# Reshaping an antibody interface against UPF0235 protein GQ61_02030

The target is UPF0235 protein GQ61_02030 from Candidatus Nucleicultrix amoebiphila, possibly one domain of it: MKTTKGYKLFIRLTPRSSKDKMGEIIMDREQSYIKIYVRALPEDNKANQALISFLSKTLKVPKSNIDIITGHTSRFKVLEIQGEIKNNLALFNR

The starting binder is an antibody Fv: VH: EVQLQQSGPGLVKPSQTLSLTCAISGDSVSNTTAKWNWIRQSPSRGLEWLGRTSYLDEWYNDYAVSVKSRITINPDTSKNQFSLQLNSVTPEDTAVYYCARRSLLYSGDQDHAAIAVWGQGTMVTVSS VL: QAVVTQPASVSGSPGQSITISCTGTSSDFEYSPLISWYQQHPGKAPKLIIYEVTLRPSGISYRFSGSKSGNTASLTISGLQAEDEANYYCSSSPSFPSFGGGTKVTVL

In silico complex, binder last:
């Protein structure tokens, strides 16, 4: 039987960066966020597109399994990710 | 106000293709903040998400595993609609089919995704 | 692969409060399903009444409230009225929805 798992990821997105990368974990209003940097500009959803592409590569899940559910126009975003990502926890502890 | 109007035949023979269309008013099918879903409902399976189409930097399709081998969902930007095709149907595909929009709803300044707008439903019977 | 379960039915008298539960399961990774609630009258499409566990869309009565504790989300209908008699469904996610089996609410 196939098992579907969903994960929430709290991120703070910084567009206009020199490179796409995962940064440190920060605390804001009692919630931990992972800082993520993308080269893309914020306009026309380009930063959101770049975020999804970066996470798809980093977590090794299809882009279609990654969805922004809160904060489409905010730096502070919540994403829902469907799929298996067990070994990728080391990326969040670096 | 966004509204969804469904059309398509209510009777399909086994082994044929079920085809439905959902017309959108008050929004664009290519709106990058919306996602366009098909969901069905039957007494035996209850509510069941089938899949969706959405546009961000290109078109994305997401299909439920249970129907992935038989389903196609296509946007049509010129007609501002999206369709469902389900191949090789059996009587177990008999259901009420809904199209539905995943919308952004606001609480204060924060947006939240939710499946908030539904079409009227189309009863599709698969029978000889 | 239902993620969430609901009781088959709940009943109450006019003016009373009732609560419908929606229970999910834990996994190896901690996750918090973003529960939505839908009301469906016979012959009608589902109608969203609660999203993100507690939030009401515009036009939904404050008599409907949502909460969550641990792996259980709850929909409470206060001041029960005849028109509240319907089926109620919880859903695990706005992105990859898995619906509960539904709860029929009967107003006595």
């Amino acid at each position: 039987m196939k098992t579907t798992k969903g994960y929430k990821l709290f991120i703070r997105l910084t567009p206009r960066s020199s490179k796409d990368k995962m940064g440190e974990i920060i605390m804001d209003r009692e919630q931990s966020y992972i800082k993520i940097y993308v080269r893309a500009l914020p306009e026309d959803n380009k930063a959101n597109q770049a975020l999804i592409s970066f996470l798809s590569k980093t977590l090794k899940v299809p882009k279609s399994n990654i969805d922004i559910i809160t904060g489409h126009t905010s730096r502070f975003k919540v994403l829902e990710i469907q799929g298996e990502i067990k070994n990728n926890l080391a990326l969040f502890n670096r | 106000e966004v509204q969804l109007q469904q059309s398509g035949p209510g009777l399909v023979k086994p082994s044929q293709t079920l085809s439905l269309t959902c017309a959108i008013s008050g929004d664009s099918v290519s709106n990058t903040t919306a996602k366009w879903n098909w969901i069905r409902q039957s007494p035996s399976r209850g509510l069941e998400w089938l899949g969706r189409t959405s546009y961000l930097d290109e078109w994305y399709n997401d299909y439920a595993v249970s129907v992935k081998s038989r389903i196609t969902i296509n946007p049509d930007t010129s007609k501002n609609q999206f369709s469902l095709q389900l191949n090789s149907v059996t009587p177990e595909d008999t259901a009420v089919y809904y199209c539905a929009r995943r919308s952004l709803l606001y609480s204060g300044d924060q947006d939240h995704a939710a499946i908030a707008v539904w079409g009227q439903g189309t009863m599709v019977t698969v029978s000889s | 692969q239902a993620v969430v379960t609901q009781p088959a039915s709940v009943s109450g008298s006019p003016g009373q409060s009732i609560t419908i539960s929606c229970t999910g399961t834990s996994s190896d990774f901690e996750y918090s399903p973003l529960i939505s609630w839908y009301q469906q009258h016979p012959g009608k499409a589902p109608k969203l009444i609660i999203y993100e566990v507690t939030l009401r869309p515009s036009g939904i009565s404050y008599r409907f409230s949502g909460s969550k504790s641990g792996n259980t989300a709850s929909l409470t209908i206060s001041g029960l009225q005849a028109e509240d008699e319907a089926n109620y469904y919880c859903s695990s996610s706005p992105s990859f929805p898995s619906f509960g089996g539904g709860t029929k609410v009967t107003v006595l």

Numbering runs sequentially along each chain. All structures and changes in binding here are predictions, not measurements.

The site centers on a target strand carrying D67, I69 and T70, followed by a loop with G71 and H72. Target K8, E80 and Q82 lie on nearby strands, and N45, Q49, K63 and S64 on helices. Each design is compared with the reference, the best design so far.

## Light-chain L34G

Light-chain L34, in CDR-L1, packs against target K8 and I69. Incorporating L34G is predicted to boost affinity, and this design becomes the reference.

Glycine only grazes target K8, but light-chain P33 now rests against K8 and E80. Heavy-chain H112 replaces light-chain E52 as the hydrogen-bond partner of target T70. Removing the side chain may let neighboring loops settle more comfortably.

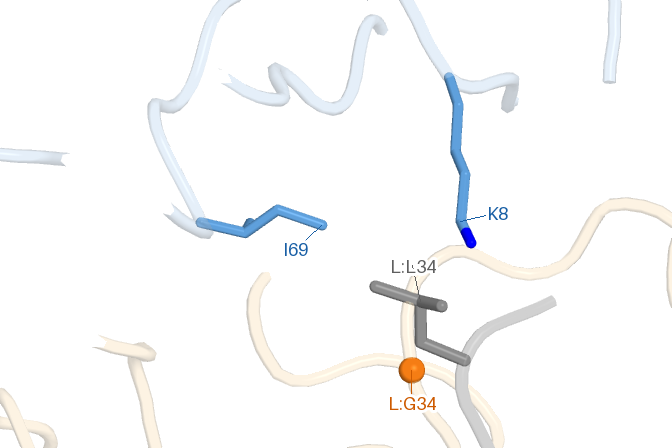
Light-chain L34G beside target K8 and I69, with the old side chain gray, the new one orange and target residues blue. These views use one predicted model apiece and draw its polar contacts as dashes; some don't hold up in repeat predictions, and the text doesn't count them.

## Light-chain S95R

Light-chain S95, in CDR-L3, hydrogen-bonds to target D67 and E80. Against the reference, S95R is computed to be far worse.

Arginine reaches target Q82 and the backbone of S64, N65 and E80, but loses the bond to D67. Although its charge suits an acidic patch, it is probably too long for the space serine fills.

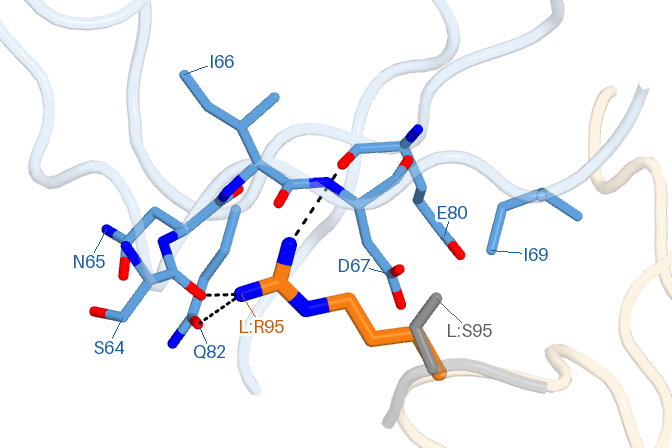
Light-chain S95R among target S64, N65, D67, E80 and Q82.

## Heavy-chain N31S

Heavy-chain N31, in CDR-H1, has no lasting contact with the target. The N31S variant is modelled as equivalent to the reference, which stands. Serine makes no stable contact either, likely explaining the indifference.

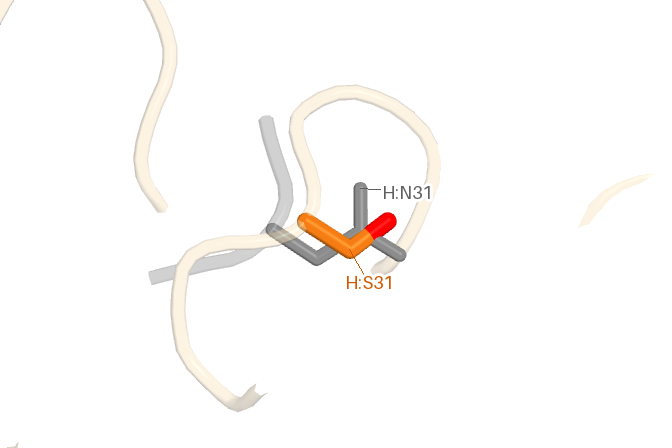
Heavy-chain N31S, with no target residue near enough to draw.

## Heavy-chain L56I + heavy-chain Y106F + light-chain S95D

Heavy-chain L56, in CDR-H2, packs and makes a backbone hydrogen bond with target Q49. Heavy-chain Y106, in CDR-H3, brushes target T73, and light-chain S95 bonds to D67 and E80. Incorporating these swaps sharply reduces predicted affinity.

No reliable binding arrangement emerges. Repulsion between the new aspartate and the target's acids is plausible, but the swaps cannot be judged separately.

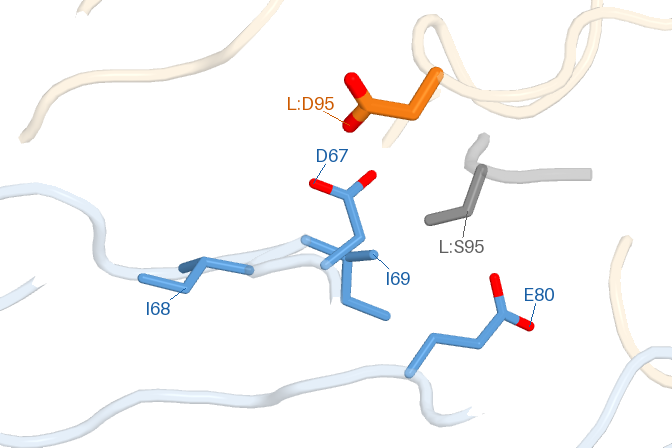
Light-chain S95D near target D67, I69 and E80.

## Light-chain S93E

Light-chain S93, in CDR-L3, hydrogen-bonds to target E80. Compared with the reference, S93E is predicted to be worse.

The antibody docks differently, leaving the glutamate just grazing target S64. Replacing a hydroxyl with a negative charge probably makes the position beside E80 unfavorable.

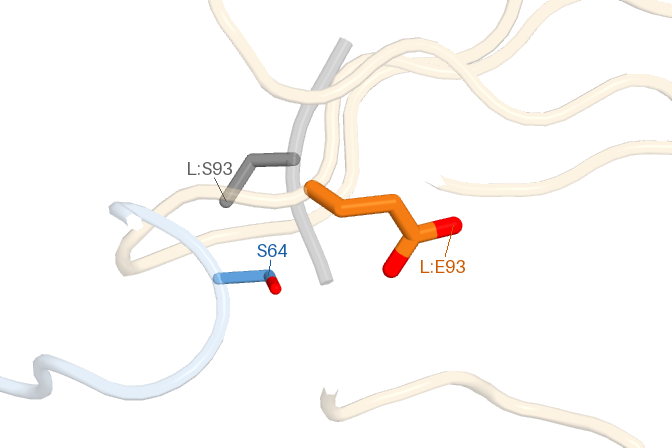
Light-chain S93E near target S64, with the old binder laid onto the new pose.

## Light-chain Y31F

Light-chain Y31, in CDR-L1, only skims target K8 and R94. The Y31F variant behaves like the reference in the prediction and is not kept. Phenylalanine has no persistent contact, suggesting that the hydroxyl contributes little.

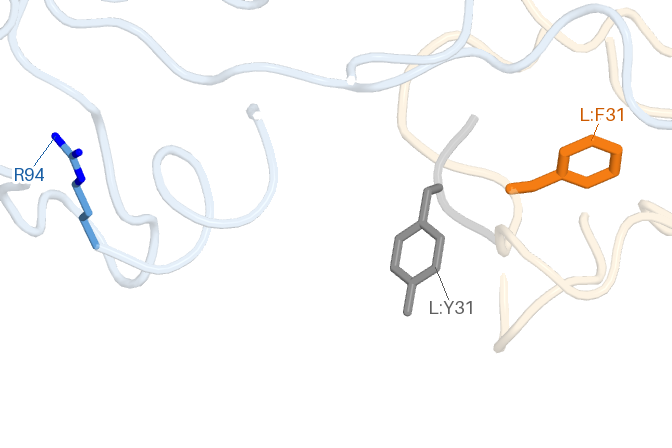
Light-chain Y31F near target R94.

## Heavy-chain Y106R + heavy-chain A113S + light-chain F96I

Heavy-chain Y106 brushes target T73, while heavy-chain A113, in CDR-H3, packs on I69 and pairs with its backbone. Light-chain F96, in CDR-L3, lies against target E80 and Q82. Together, the swaps are expected to reduce affinity greatly.

The pose shifts. Arginine bonds to target T73, but serine keeps only the backbone bond to I69, and isoleucine keeps only Q82. Lost packing may outweigh the new bond, though no swap is isolated.

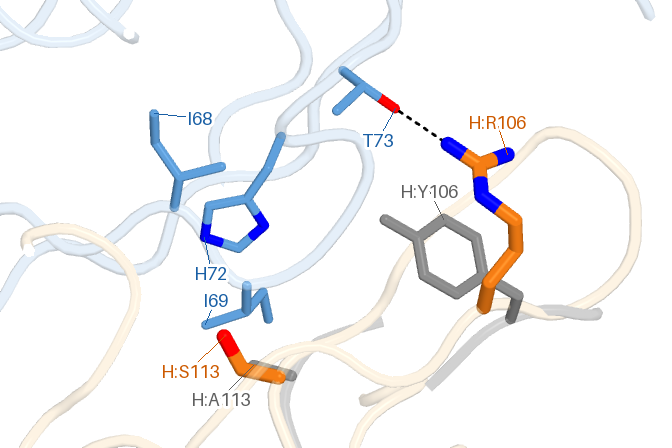
Heavy-chain A113S and Y106R beside target I69, H72 and T73.

## Light-chain P33D

Light-chain P33, in CDR-L1, rests against target K8, I69 and E80. P33D and the reference are computed to be about equal, so proline stays.

The antibody shifts and aspartate finds no regular partner. The contacts do not explain why this costs so little.

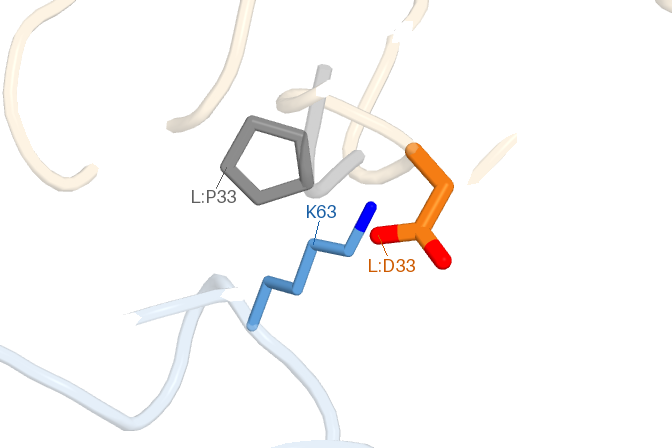
Light-chain P33D near target K63, with the old binder laid onto the new pose.

## Heavy-chain Y60F

Heavy-chain Y60, in CDR-H2, packs against target K63. The Y60F variant is a predicted match for the reference and is not adopted.

Phenylalanine also reaches target S64, and heavy-chain E58 gains a salt bridge to K63. Losses elsewhere, including heavy-chain L56's backbone bond to target Q49, may cancel these gains.

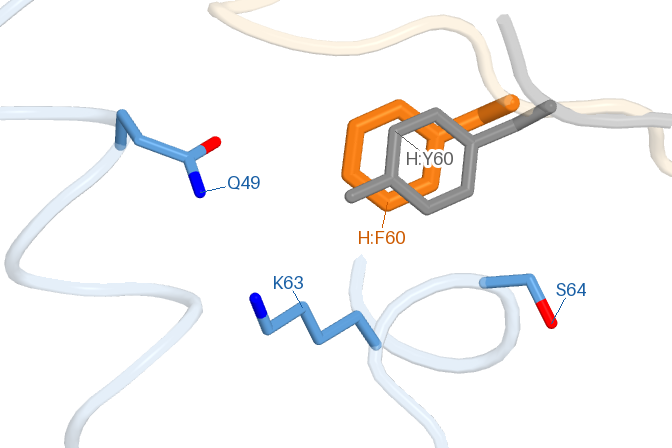
Heavy-chain Y60F beside target Q49, K63 and S64.

## Heavy-chain Y60L + heavy-chain Y106R + light-chain S32I

Heavy-chain Y60 packs against target K63. Heavy-chain Y106 and light-chain S32, in CDR-L1, merely graze target T73 and K8, respectively. Incorporating these swaps boosts predicted affinity, and all pass into the new reference.

Leucine covers target K63 and S64, while the other new residues make no lasting contact. Heavy-chain E58 forms a salt bridge to K63 and heavy-chain L56 reaches target I52, though contacts with N45, T70 and T73 are trimmed. CDR-H2 may fit the helices better, but Y60F makes similar contacts without benefit, and no swap can take sole credit.

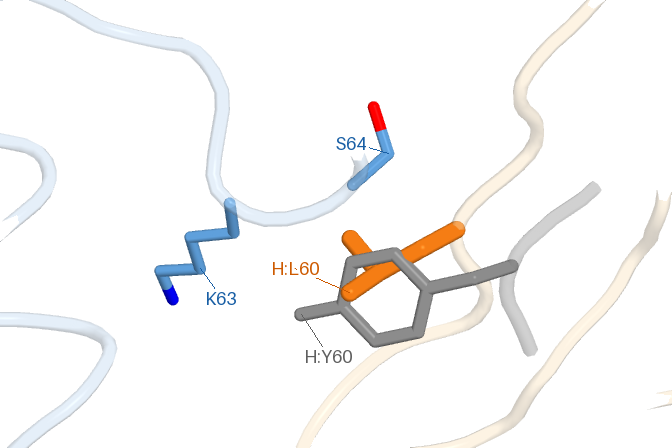
Heavy-chain Y60L against target K63 and S64.

## Heavy-chain L60I + heavy-chain R102F + light-chain F96I

Heavy-chain L60 covers target K63 and S64, and heavy-chain R102, in CDR-H3, forms a salt bridge with D67. Light-chain F96 spans target N65, E80 and Q82. Against the reference, this design is modelled as far worse.

In a shifted pose, heavy-chain I60 keeps only target S64, and the other new side chains barely reach the target. Heavy-chain R52 picks up target D67, but the heavy-chain E58 bridge to K63 disappears. Removing R102's charge is a likely cost, though not separable from the rest.

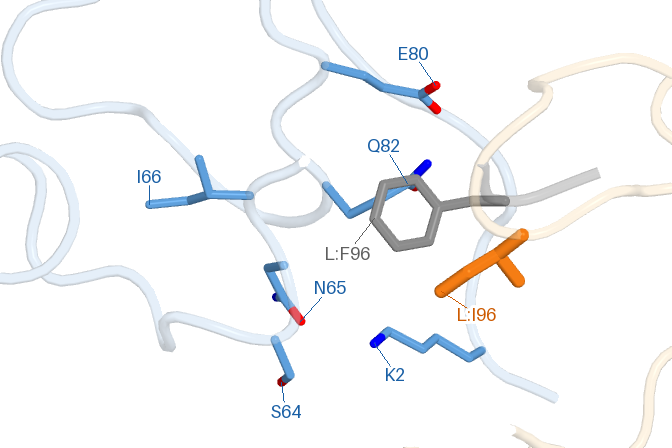
Light-chain F96I near target K2, N65, E80 and Q82.

## Heavy-chain A113S

Heavy-chain A113 packs against target I69 and bonds to its backbone. The A113S variant is predicted to bind about as well as the reference, so alanine remains.

Serine preserves both interactions, probably because it is small and the bond needs only backbone atoms. This suggests that A113S alone does not explain the earlier combined loss.

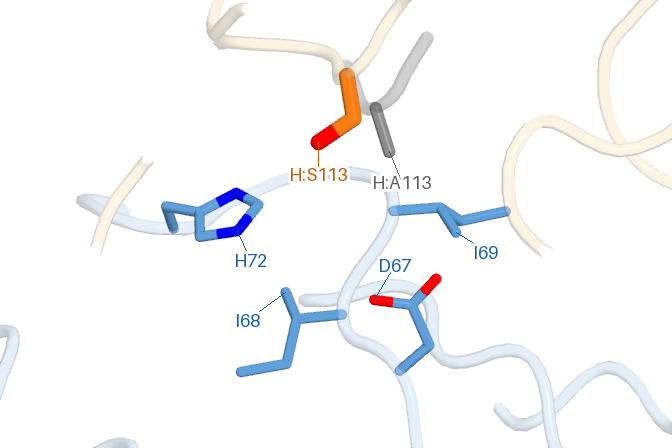
Heavy-chain A113S beside target D67, I68, I69 and H72.

## Heavy-chain H112S + heavy-chain A113L + light-chain E52R

Heavy-chain H112, in CDR-H3, packs and hydrogen-bonds with target T70, which light-chain E52, in CDR-L2, only grazes. Heavy-chain A113 pairs with target I69. Incorporating these swaps is predicted to reduce affinity severely.

The complex cannot be placed with confidence. Leucine may crowd the backbone pairing while serine gives up histidine's hold, but the light-chain charge reversal could also contribute.

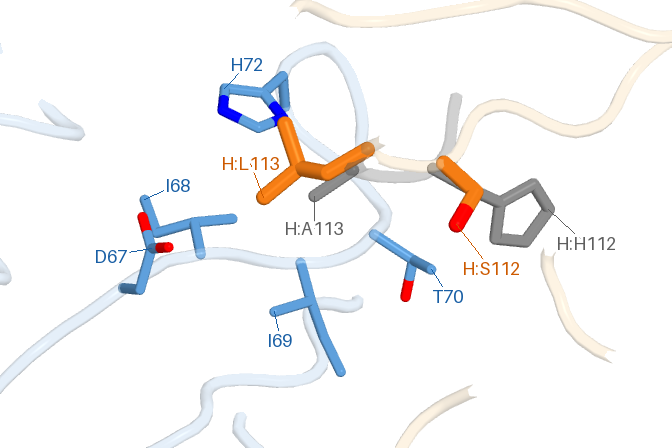
Heavy-chain A113L and H112S along target I69, T70 and H72.

## Heavy-chain L56Y + heavy-chain L60Y + light-chain F96I

Heavy-chain L56 contacts target Q49 and I52, heavy-chain L60 covers K63 and S64, and light-chain F96 spans N65, E80 and Q82. The computed comparison is roughly even, leaving the reference unchanged.

The pose shifts. Heavy-chain Y56 adds target N48 but loses the backbone bond to Q49, heavy-chain Y60 keeps only S64, and light-chain I96 only Q82. New bonds from heavy-chain Q110 to the backbone of target G71 and F76 may compensate. F96I is therefore tolerable in at least one setting.

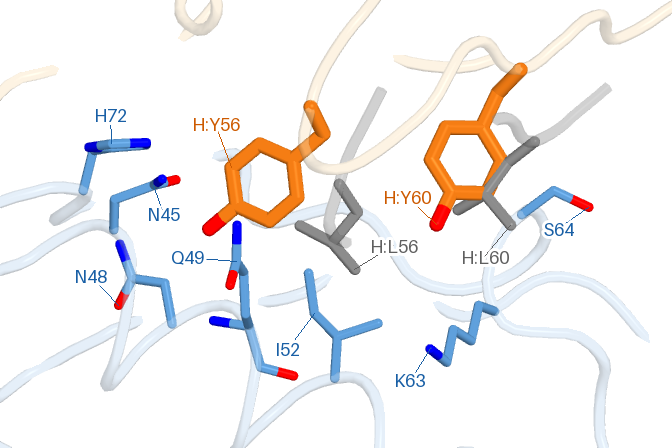
Heavy-chain L56Y and L60Y near target N48, Q49, I52, K63 and S64.

## Light-chain I35V

Light-chain I35, in CDR-L1, makes no sustained target contact. The I35V variant is modelled as an improved binder and becomes the reference.

Valine also stays clear of the target, while heavy-chain T32 regains packing against target N45. An indirect adjustment is possible, but the contacts offer no clear explanation.

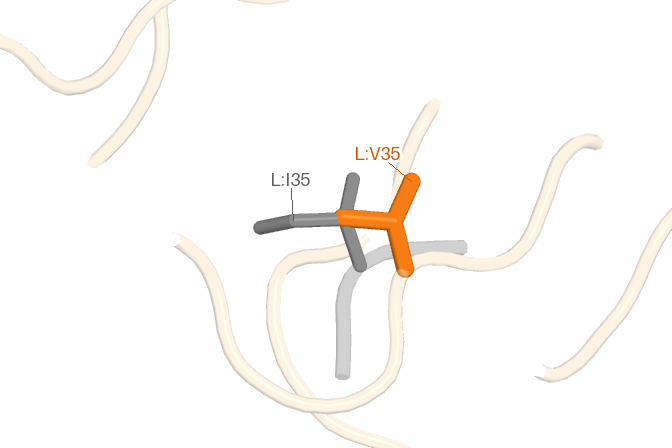
Light-chain I35V, with no target residue near enough to draw.

## What this target wants from a binder

The best design carries heavy-chain Y60L + Y106R and light-chain S32I + L34G + I35V. It is predicted to bind far better than the start, with a confidently modelled interface.

Its sequence is: VH: EVQLQQSGPGLVKPSQTLSLTCAISGDSVSNTTAKWNWIRQSPSRGLEWLGRTSYLDEWLNDYAVSVKSRITINPDTSKNQFSLQLNSVTPEDTAVYYCARRSLLRSGDQDHAAIAVWGQGTMVTVSS VL: QAVVTQPASVSGSPGQSITISCTGTSSDFEYIPGVSWYQQHPGKAPKLIIYEVTLRPSGISYRFSGSKSGNTASLTISGLQAEDEANYYCSSSPSFPSFGGGTKVTVL

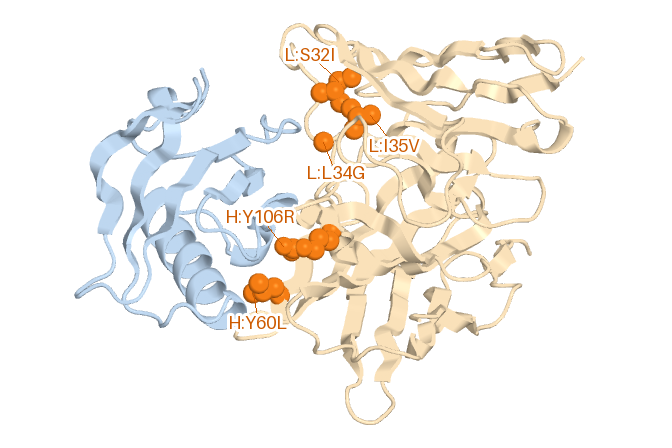
The final complex, with the target pale blue, the binder pale orange and side chains that differ from the start as orange spheres.

The predictions favor keeping CDR-H3 against the target's strand and loop: a small alanine or serine at heavy-chain 113 paired with I69, heavy-chain H112 on T70, and heavy-chain D111 on G71 and H72. Target D67 is met by positive charges from heavy-chain K35 and R102, and small hydroxyls at light-chain 93 and 95 serve E80 and D67.

Around this core, the favored design sets heavy-chain leucines 56 and 60 against the helices, heavy-chain D57 and E58 against target K63, and light-chain F96 across N65, E80 and Q82. In CDR-L1, glycine at 34 and valine at 35 are each favored despite little or no direct contact.

The predictions argue against arginine at light-chain 95 and glutamate at light-chain 93. Less certainly, because these appear only in combinations, they discourage aspartate at light-chain 95, bulk at heavy-chain 113, and the loss of heavy-chain R102 or H112.